The target was the pyocin activator protein PrtN from Vibrionaceae.

Target sequence: MITKFNNLDAKVVLLMKFGMSPVIPLHEIAVEYLGMSFNTALKKARTQSLSLPAFRLDDSQKSEWMVSLEDLANLITQQADKARAEWEELRDIAL

Starting antibody Fv, numbered sequentially along each chain: VH: QVQLVQSGAEVKKPGSSVKVSCKASGYTDNYYFISWVRQAPGQGLEWMGRILFLLGITNYAQKFQGRVTITADKSTSTAYMELSSLRSEDTAVYYCARASLESSLEGIMDYWGQGTTVTVSS VL: QSVLTQPPSASGTPGQRVTISCSGSSSNIGVLSVNWYQQLPGTAPKLLIYDNNKRARGVPDRFSGSKSGTSASLAISGLQSEDEADYYCAAWDARLSAEVFGGGIKLTVL

A model of the two together, with the target as the first chain:
Amino acid sequence: MITKFNNLDAKVVLLMKFGMSPVIPLHEIAVEYLGMSFNTALKKARTQSLSLPAFRLDDSQKSEWMVSLEDLANLITQQADKARAEWEELRDIAL
Amino acid sequence: QVQLVQSGAEVKKPGSSVKVSCKASGYTDNYYFISWVRQAPGQGLEWMGRILFLLGITNYAQKFQGRVTITADKSTSTAYMELSSLRSEDTAVYYCARASLESSLEGIMDYWGQGTTVTVSS
Amino acid sequence: QSVLTQPPSASGTPGQRVTISCSGSSSNIGVLSVNWYQQLPGTAPKLLIYDNNKRARGVPDRFSGSKSGTSASLAISGLQSEDEADYYCAAWDARLSAEVFGGGIKLTVL
């Protein structure tokens, strides 16, 4: 049985994982959550072509790119919902 | 209606500790922060730290790291803030406040306790 | 020194519009929401505005909030004597990993 993972549960897990911060460095999530290298994620952040918004804390080129924890929770939830719907559809086809 | 009720006023000597309680009632959300904010006489608000109530995970302001301990007792819906090694500068009103995780992760303090006056004097 | 900067006081007369400012940085107001708290004399603070511009329960329409860049403003139209209070802006600071407050502004209604 697959336990549905709601948005609030995702927020709680991410808070625990990322030090209770509402913002998360892009380098910490590029591979695990976005499935791309950090360099690829940087290129997409600069053009706002990631699957979630990215931003910097100041104008410095050395300032790290960040995402909001809430946006990451939403992304996880959306991906889980899509996967569950696909999994259910394939089981219905198989009878 | 959420209500936060704090323990009564305390008079303490320098070097001792104080533990202030904050009991929540009327609550319906599963996840929330209890934050602790103090206010010295004639001064502004100063955030001390918070606890994610059901999980017991804490987050402290750097200034209080090592002196403050925030805990929760789920069975009584009560959070506690203990401040050790008290100094005269710790004389203040100590507030607890709730932040619902369902509305924001940034710690919106939408319900406040009545405050607990702690006086540190010799 | 408070992390968020507010003027120490402001004043107005009944019926006036007053604006209360709050200045922060790119590590707080620039990337995270601003909240406003009202503290009437002798009472606990009370949430007034959250998420930059949303009014808390029971807050009259004459209170409004806004944010631009690293600064925020609280506007009070139709000023009333009961609005005499201290007003604090607040935000999370990502560099400090903490909630930060302005120094508070005492609003006097003449």

All structures and binding outcomes described here were computed predictions, and none was measured experimentally.

The heavy N59M/L105D form of the binder was predicted to grip the target about as tightly as the starting design, which remained the running best. Heavy M59 lay against target M20, as the asparagine had. Heavy D105 gave up the leucine's packing on target K11 and L69, a loss perhaps offset by a new backbone hydrogen bond from heavy S103 to target K11.

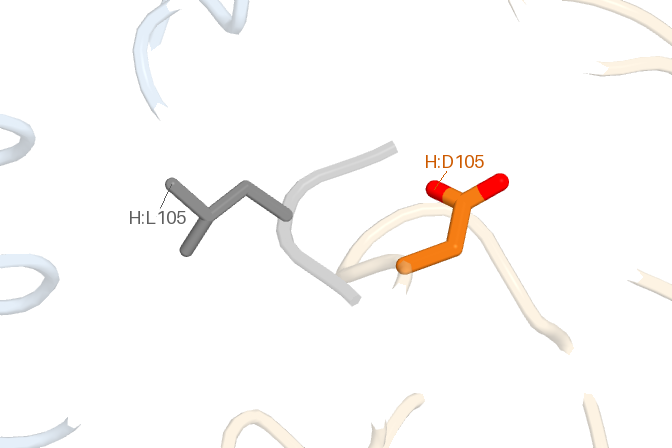
Heavy L105D is shown with the old binder laid onto the new pose, the old side chain gray and the new orange, and no target residue (blue in other close-ups) near enough to draw. These views use one predicted model apiece and draw its polar contacts as dashes; the text counts only contacts that most of the models share.

Heavy L105E with light S26I left the modelled interaction about as strong as before, and neither swap was kept. The glutamate replaced packing on target K11 and L69 with a like charge near target E70. Light I26 lost the serine's hydrogen bond to the target L57 backbone but rested against target L57 and D58. Light A94 also reached target V23, and the added packing may have compensated.

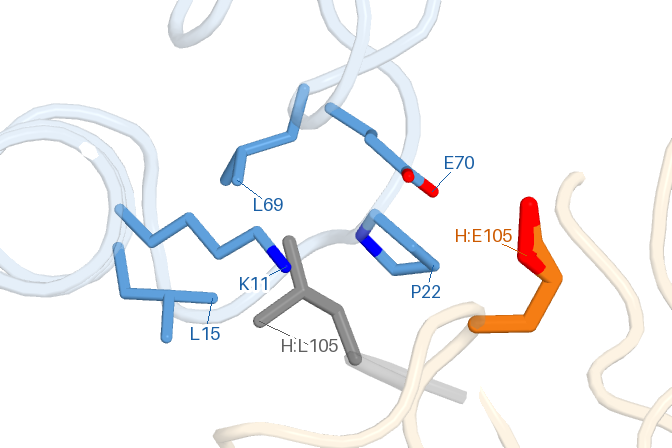
Heavy L105E is shown with target K11, L15, P22, L69 and E70.

Predicted affinity following heavy L52T/I57W turned out far lower, and the pair was discarded. In the running best, both CDR-H2 residues lay against target M20, and heavy I57 also met target M16. The variant could not be placed reliably. A smaller, polar threonine and a bulky tryptophan may have fitted these methionines poorly, but the effects of the swaps could not be separated.

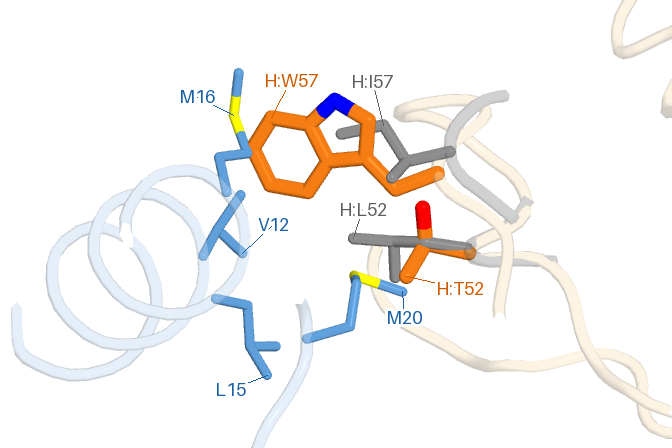
Heavy L52T/I57W is shown laid onto the earlier design's pose, with target V12, L15, M16 and M20.

After heavy E102L with light S26V, the binder was expected to bind much as before, so the running best stood. Heavy L102 only grazed target L8, against which the glutamate had packed. Light V26 lay against target L57 and D58 without the serine's hydrogen bond, while light S27 gained a backbone-to-backbone bond with target L57 that possibly stood in for it.

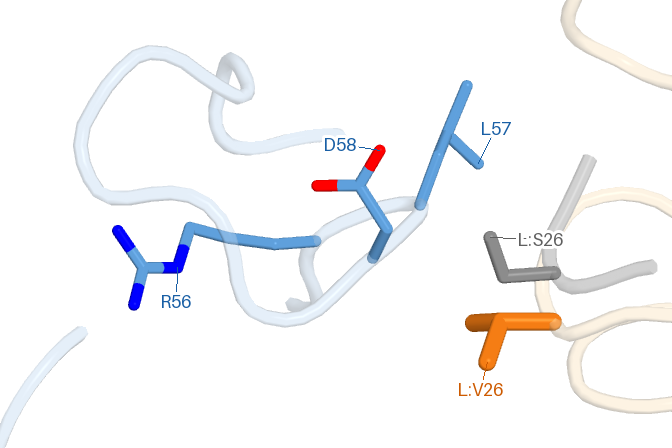
Light S26V is shown with target R56, L57 and D58.

Our model estimated that heavy L52V/L101N greatly diminished binding, and the design was dropped. Heavy L52 had contacted target M20, and heavy L101 in CDR-H3 had covered the helical target residues L8 and L15. No dependable pose emerged for the variant. Shortening one leucine and making the other polar plausibly cost hydrophobic burial, although neither swap was tested alone.

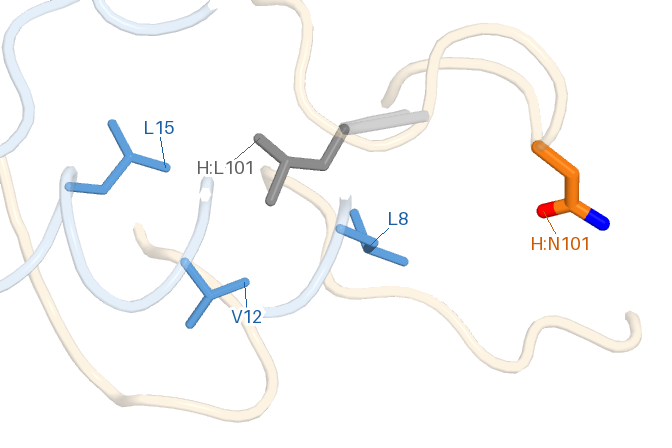
Heavy L101N is shown laid onto the earlier design's pose, with target L8, V12 and L15.

The heavy I57G form was predicted to grip the target more tightly and became the running best. Glycine scarcely reached target M16 and M20, where the isoleucine had packed. However, heavy N59 gained a hydrogen bond to the target M20 backbone, and heavy L105 gained contact with target L15. Removing the beta-branched side chain may have let CDR-H2 settle more favorably.

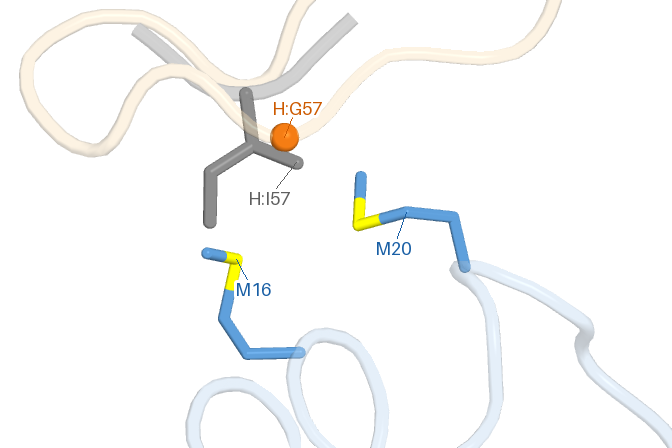
Heavy I57G is shown with target M16 and M20.

Light R95Q made little difference to the computed strength of the interaction and was not retained. The CDR-L3 arginine had formed a salt bridge with target D58, whereas the neutral glutamine only brushed target L57 and D58. The bridge therefore seemed to contribute little, as is common when water competes for the charges.

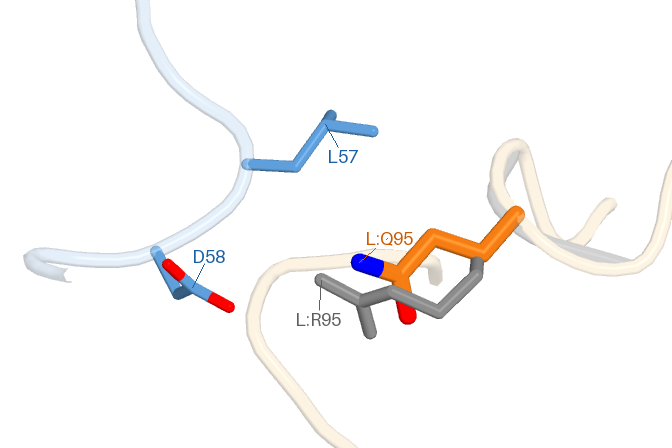
Light R95Q is shown with target L57 and D58.

Modelled affinity following heavy L55V with light S97N came out higher, and both swaps joined the running best. Heavy V55 kept the leucine's contact with target M16 and added target V12, which heavy L52 now also reached. In CDR-L3, light S97 had made no stable contact, but the longer asparagine hydrogen-bonded to the target G19 backbone and lay against target S21. Heavy N59 lost its hydrogen bond. The gain could have come from closer packing on the helix, the amide's bond to the loop, or both.

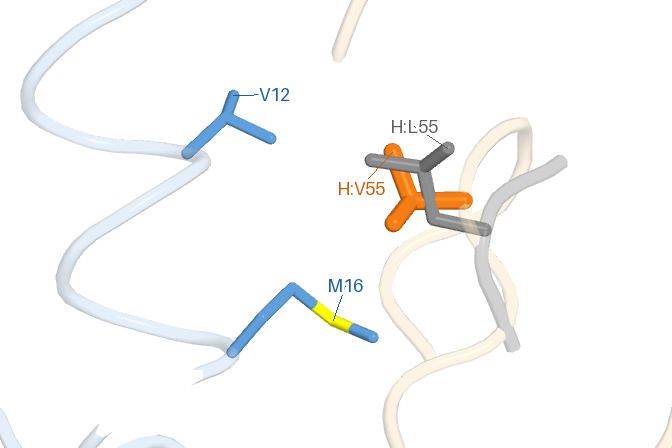
Heavy L55V is shown with target V12 and M16.

After heavy E106F, the binder was predicted to bind about as well as the running best, which stayed in place. Both glutamate and phenylalanine rested on target P22, suggesting that an aromatic ring offered little extra at this CDR-H3 site. Elsewhere, heavy N59 and L101 gained hydrogen bonds, while heavy F33 and R50 lost their interactions with target M20.

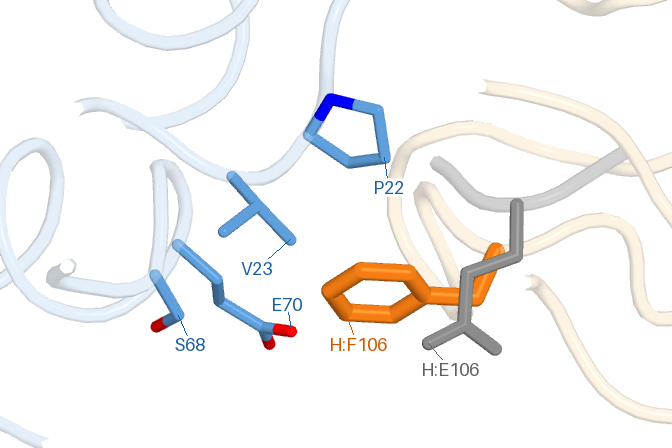
Heavy E106F is shown with target P22, V23, S68 and E70.

Our model estimated that light S26T did not appreciably change binding, and the CDR-L1 serine was kept. Threonine packed against target L57 and D58 but, despite its hydroxyl, did not preserve the hydrogen bond to the target L57 backbone. As in the valine design, the light S27 backbone bonded to that residue instead.

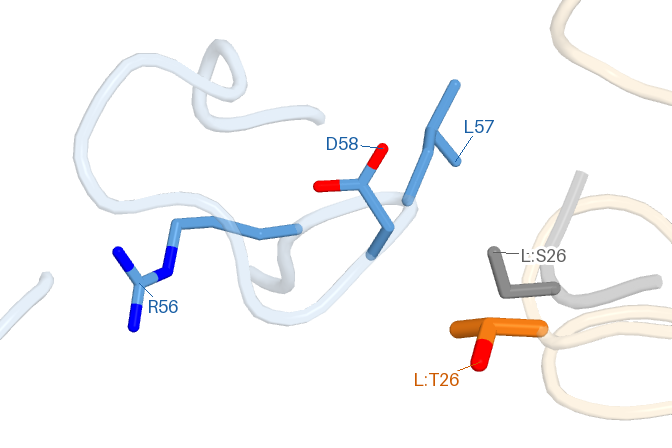
Light S26T is shown with target R56, L57 and D58.

The heavy Y32D/L105V form held the target more tightly in the prediction and became the running best. Neither residue at heavy position 32, in CDR-H1, made a lasting target contact. Heavy V105 kept target K11 and L69, released target L15 and E70, and picked up target P22. Heavy L52 and L54 gained packing on target L15 and V12, respectively, and the heavy L101 backbone bonded to target K11. The shorter valine may have allowed a closer fit, though an indirect effect of the aspartate could not be excluded.

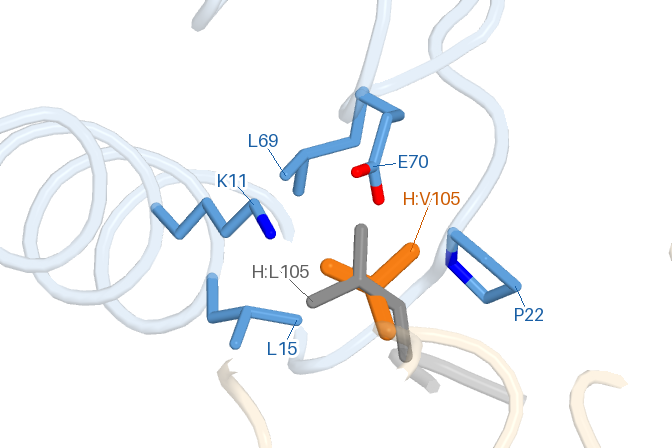
Heavy L105V is shown with target K11, L15, P22, L69 and E70.

Light S27Y left the predicted strength of the interaction essentially alone and was not carried forward. The serine had hardly touched target L57, whereas the tyrosine lay against it and hydrogen-bonded to target D58. Heavy L54 meanwhile lost contact with target V12, which may have cancelled any local benefit.

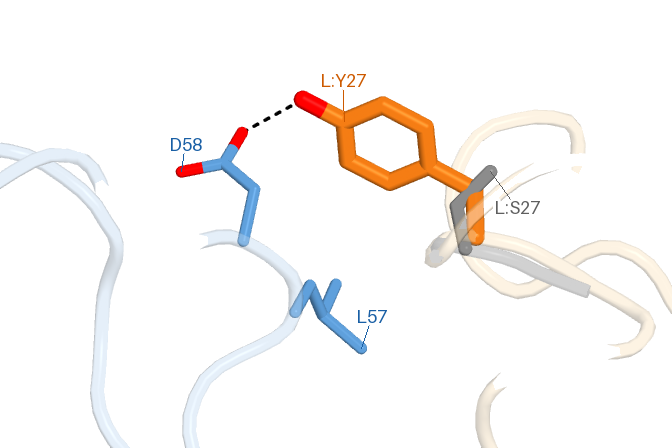
Light S27Y is shown with target L57 and D58.

Computed affinity following heavy R50S/G57F was about unchanged, and the running best stood. Heavy S50 lacked the arginine's hydrogen bond to the target M20 backbone, while heavy F57 spread across target M16, G19 and M20. Heavy L52 lost contact with target M20, and light L32 gained target P22 and V23. The gains and losses may have balanced, and heavy position 57 evidently had room for a ring in this setting.

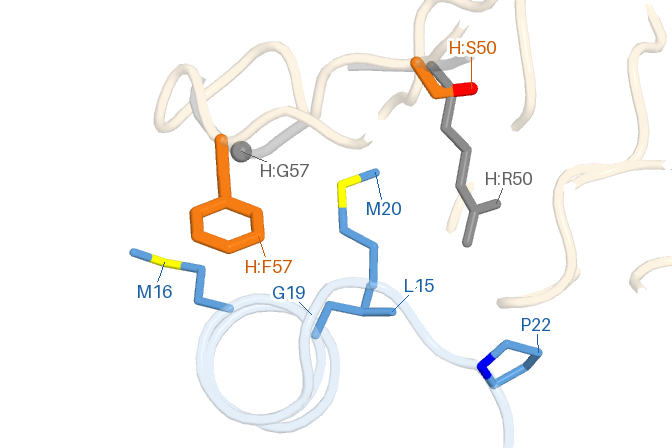
Heavy R50S/G57F is shown with target L15, M16, G19, M20 and P22.

After heavy G57P/E102D, the binder was expected to bind much as before, and neither swap was adopted. Proline restored packing on target M16 and M20, and the shorter aspartate maintained the glutamate's contact with target L8. Heavy L52 and L54 lost target L15 and V12, respectively, so the design appeared to trade one set of nonpolar contacts for another.

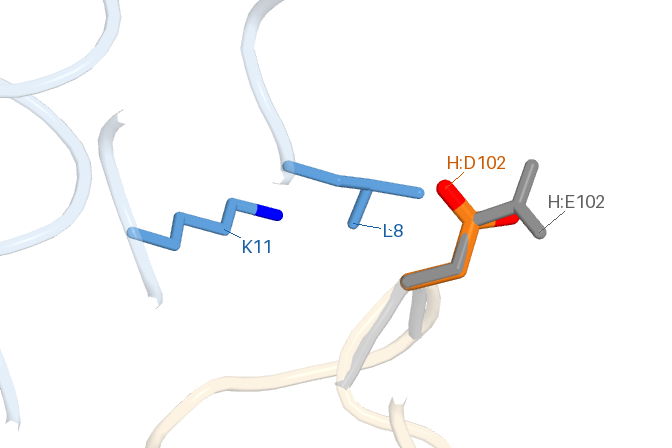
Heavy E102D is shown with target L8 and K11.

Our model estimated that heavy V55Y left binding about the same, and the valine was retained. Tyrosine kept contact with target V12 but not target M16, and heavy L52 and L54 again lost target L15 and V12. Extra bulk seemed to bring no advantage against this face of the helix.

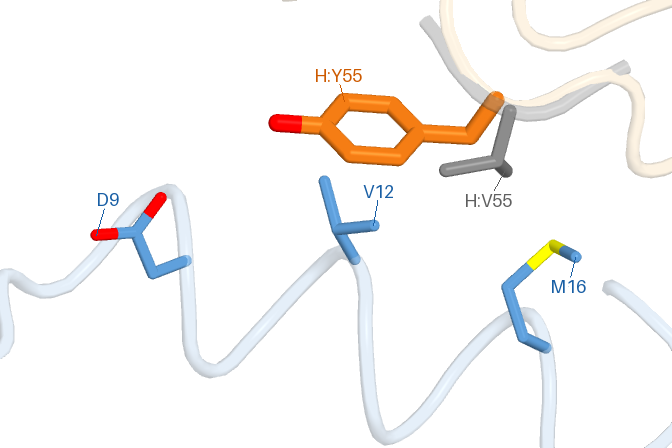
Heavy V55Y is shown with target D9, V12 and M16.

The best design overall carried heavy Y32D/L55V/I57G/L105V and light S97N. It was predicted to bind far better than the starting design, with moderate confidence in the modelled interface.

Final sequence: VH: QVQLVQSGAEVKKPGSSVKVSCKASGYTDNYDFISWVRQAPGQGLEWMGRILFLVGGTNYAQKFQGRVTITADKSTSTAYMELSSLRSEDTAVYYCARASLESSVEGIMDYWGQGTTVTVSS VL: QSVLTQPPSASGTPGQRVTISCSGSSSNIGVLSVNWYQQLPGTAPKLLIYDNNKRARGVPDRFSGSKSGTSASLAISGLQSEDEADYYCAAWDARLNAEVFGGGIKLTVL

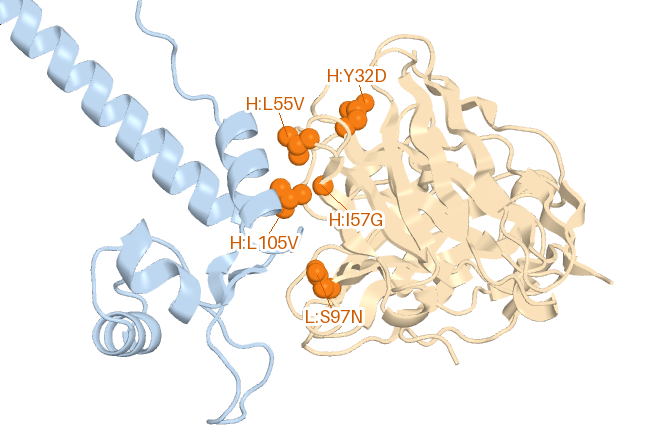
The whole final complex is shown with the target pale blue, the binder pale orange and the side chains that differ from the start as orange spheres.

The predictions favored hydrophobic coverage of target L8, V12, L15, M16 and M20, supplied by aromatic heavy Y31 and F33 and aliphatic heavy L52, L54, V55 and L101. They also favored designs with compact valines at heavy positions 55 and 105, the latter beside target K11, P22 and L69, and an amide at light position 97 to reach the target G19 backbone, although each arrived with a second swap. Only glycine in place of heavy I57 improved predicted binding on its own, and proline or phenylalanine there matched it within paired swaps. Light W92, V31 and A94 extended the nonpolar contact over target P22, F55 and L57.

Light positions 26, 27 and 95 and heavy positions 59, 102 and 106 tolerated the alternatives tried, with no predicted reward for added bulk or hydrophobicity. The combinations to avoid, according to the predictions, were those that shortened heavy L52 while placing either tryptophan at heavy position 57 or a polar asparagine at heavy position 101.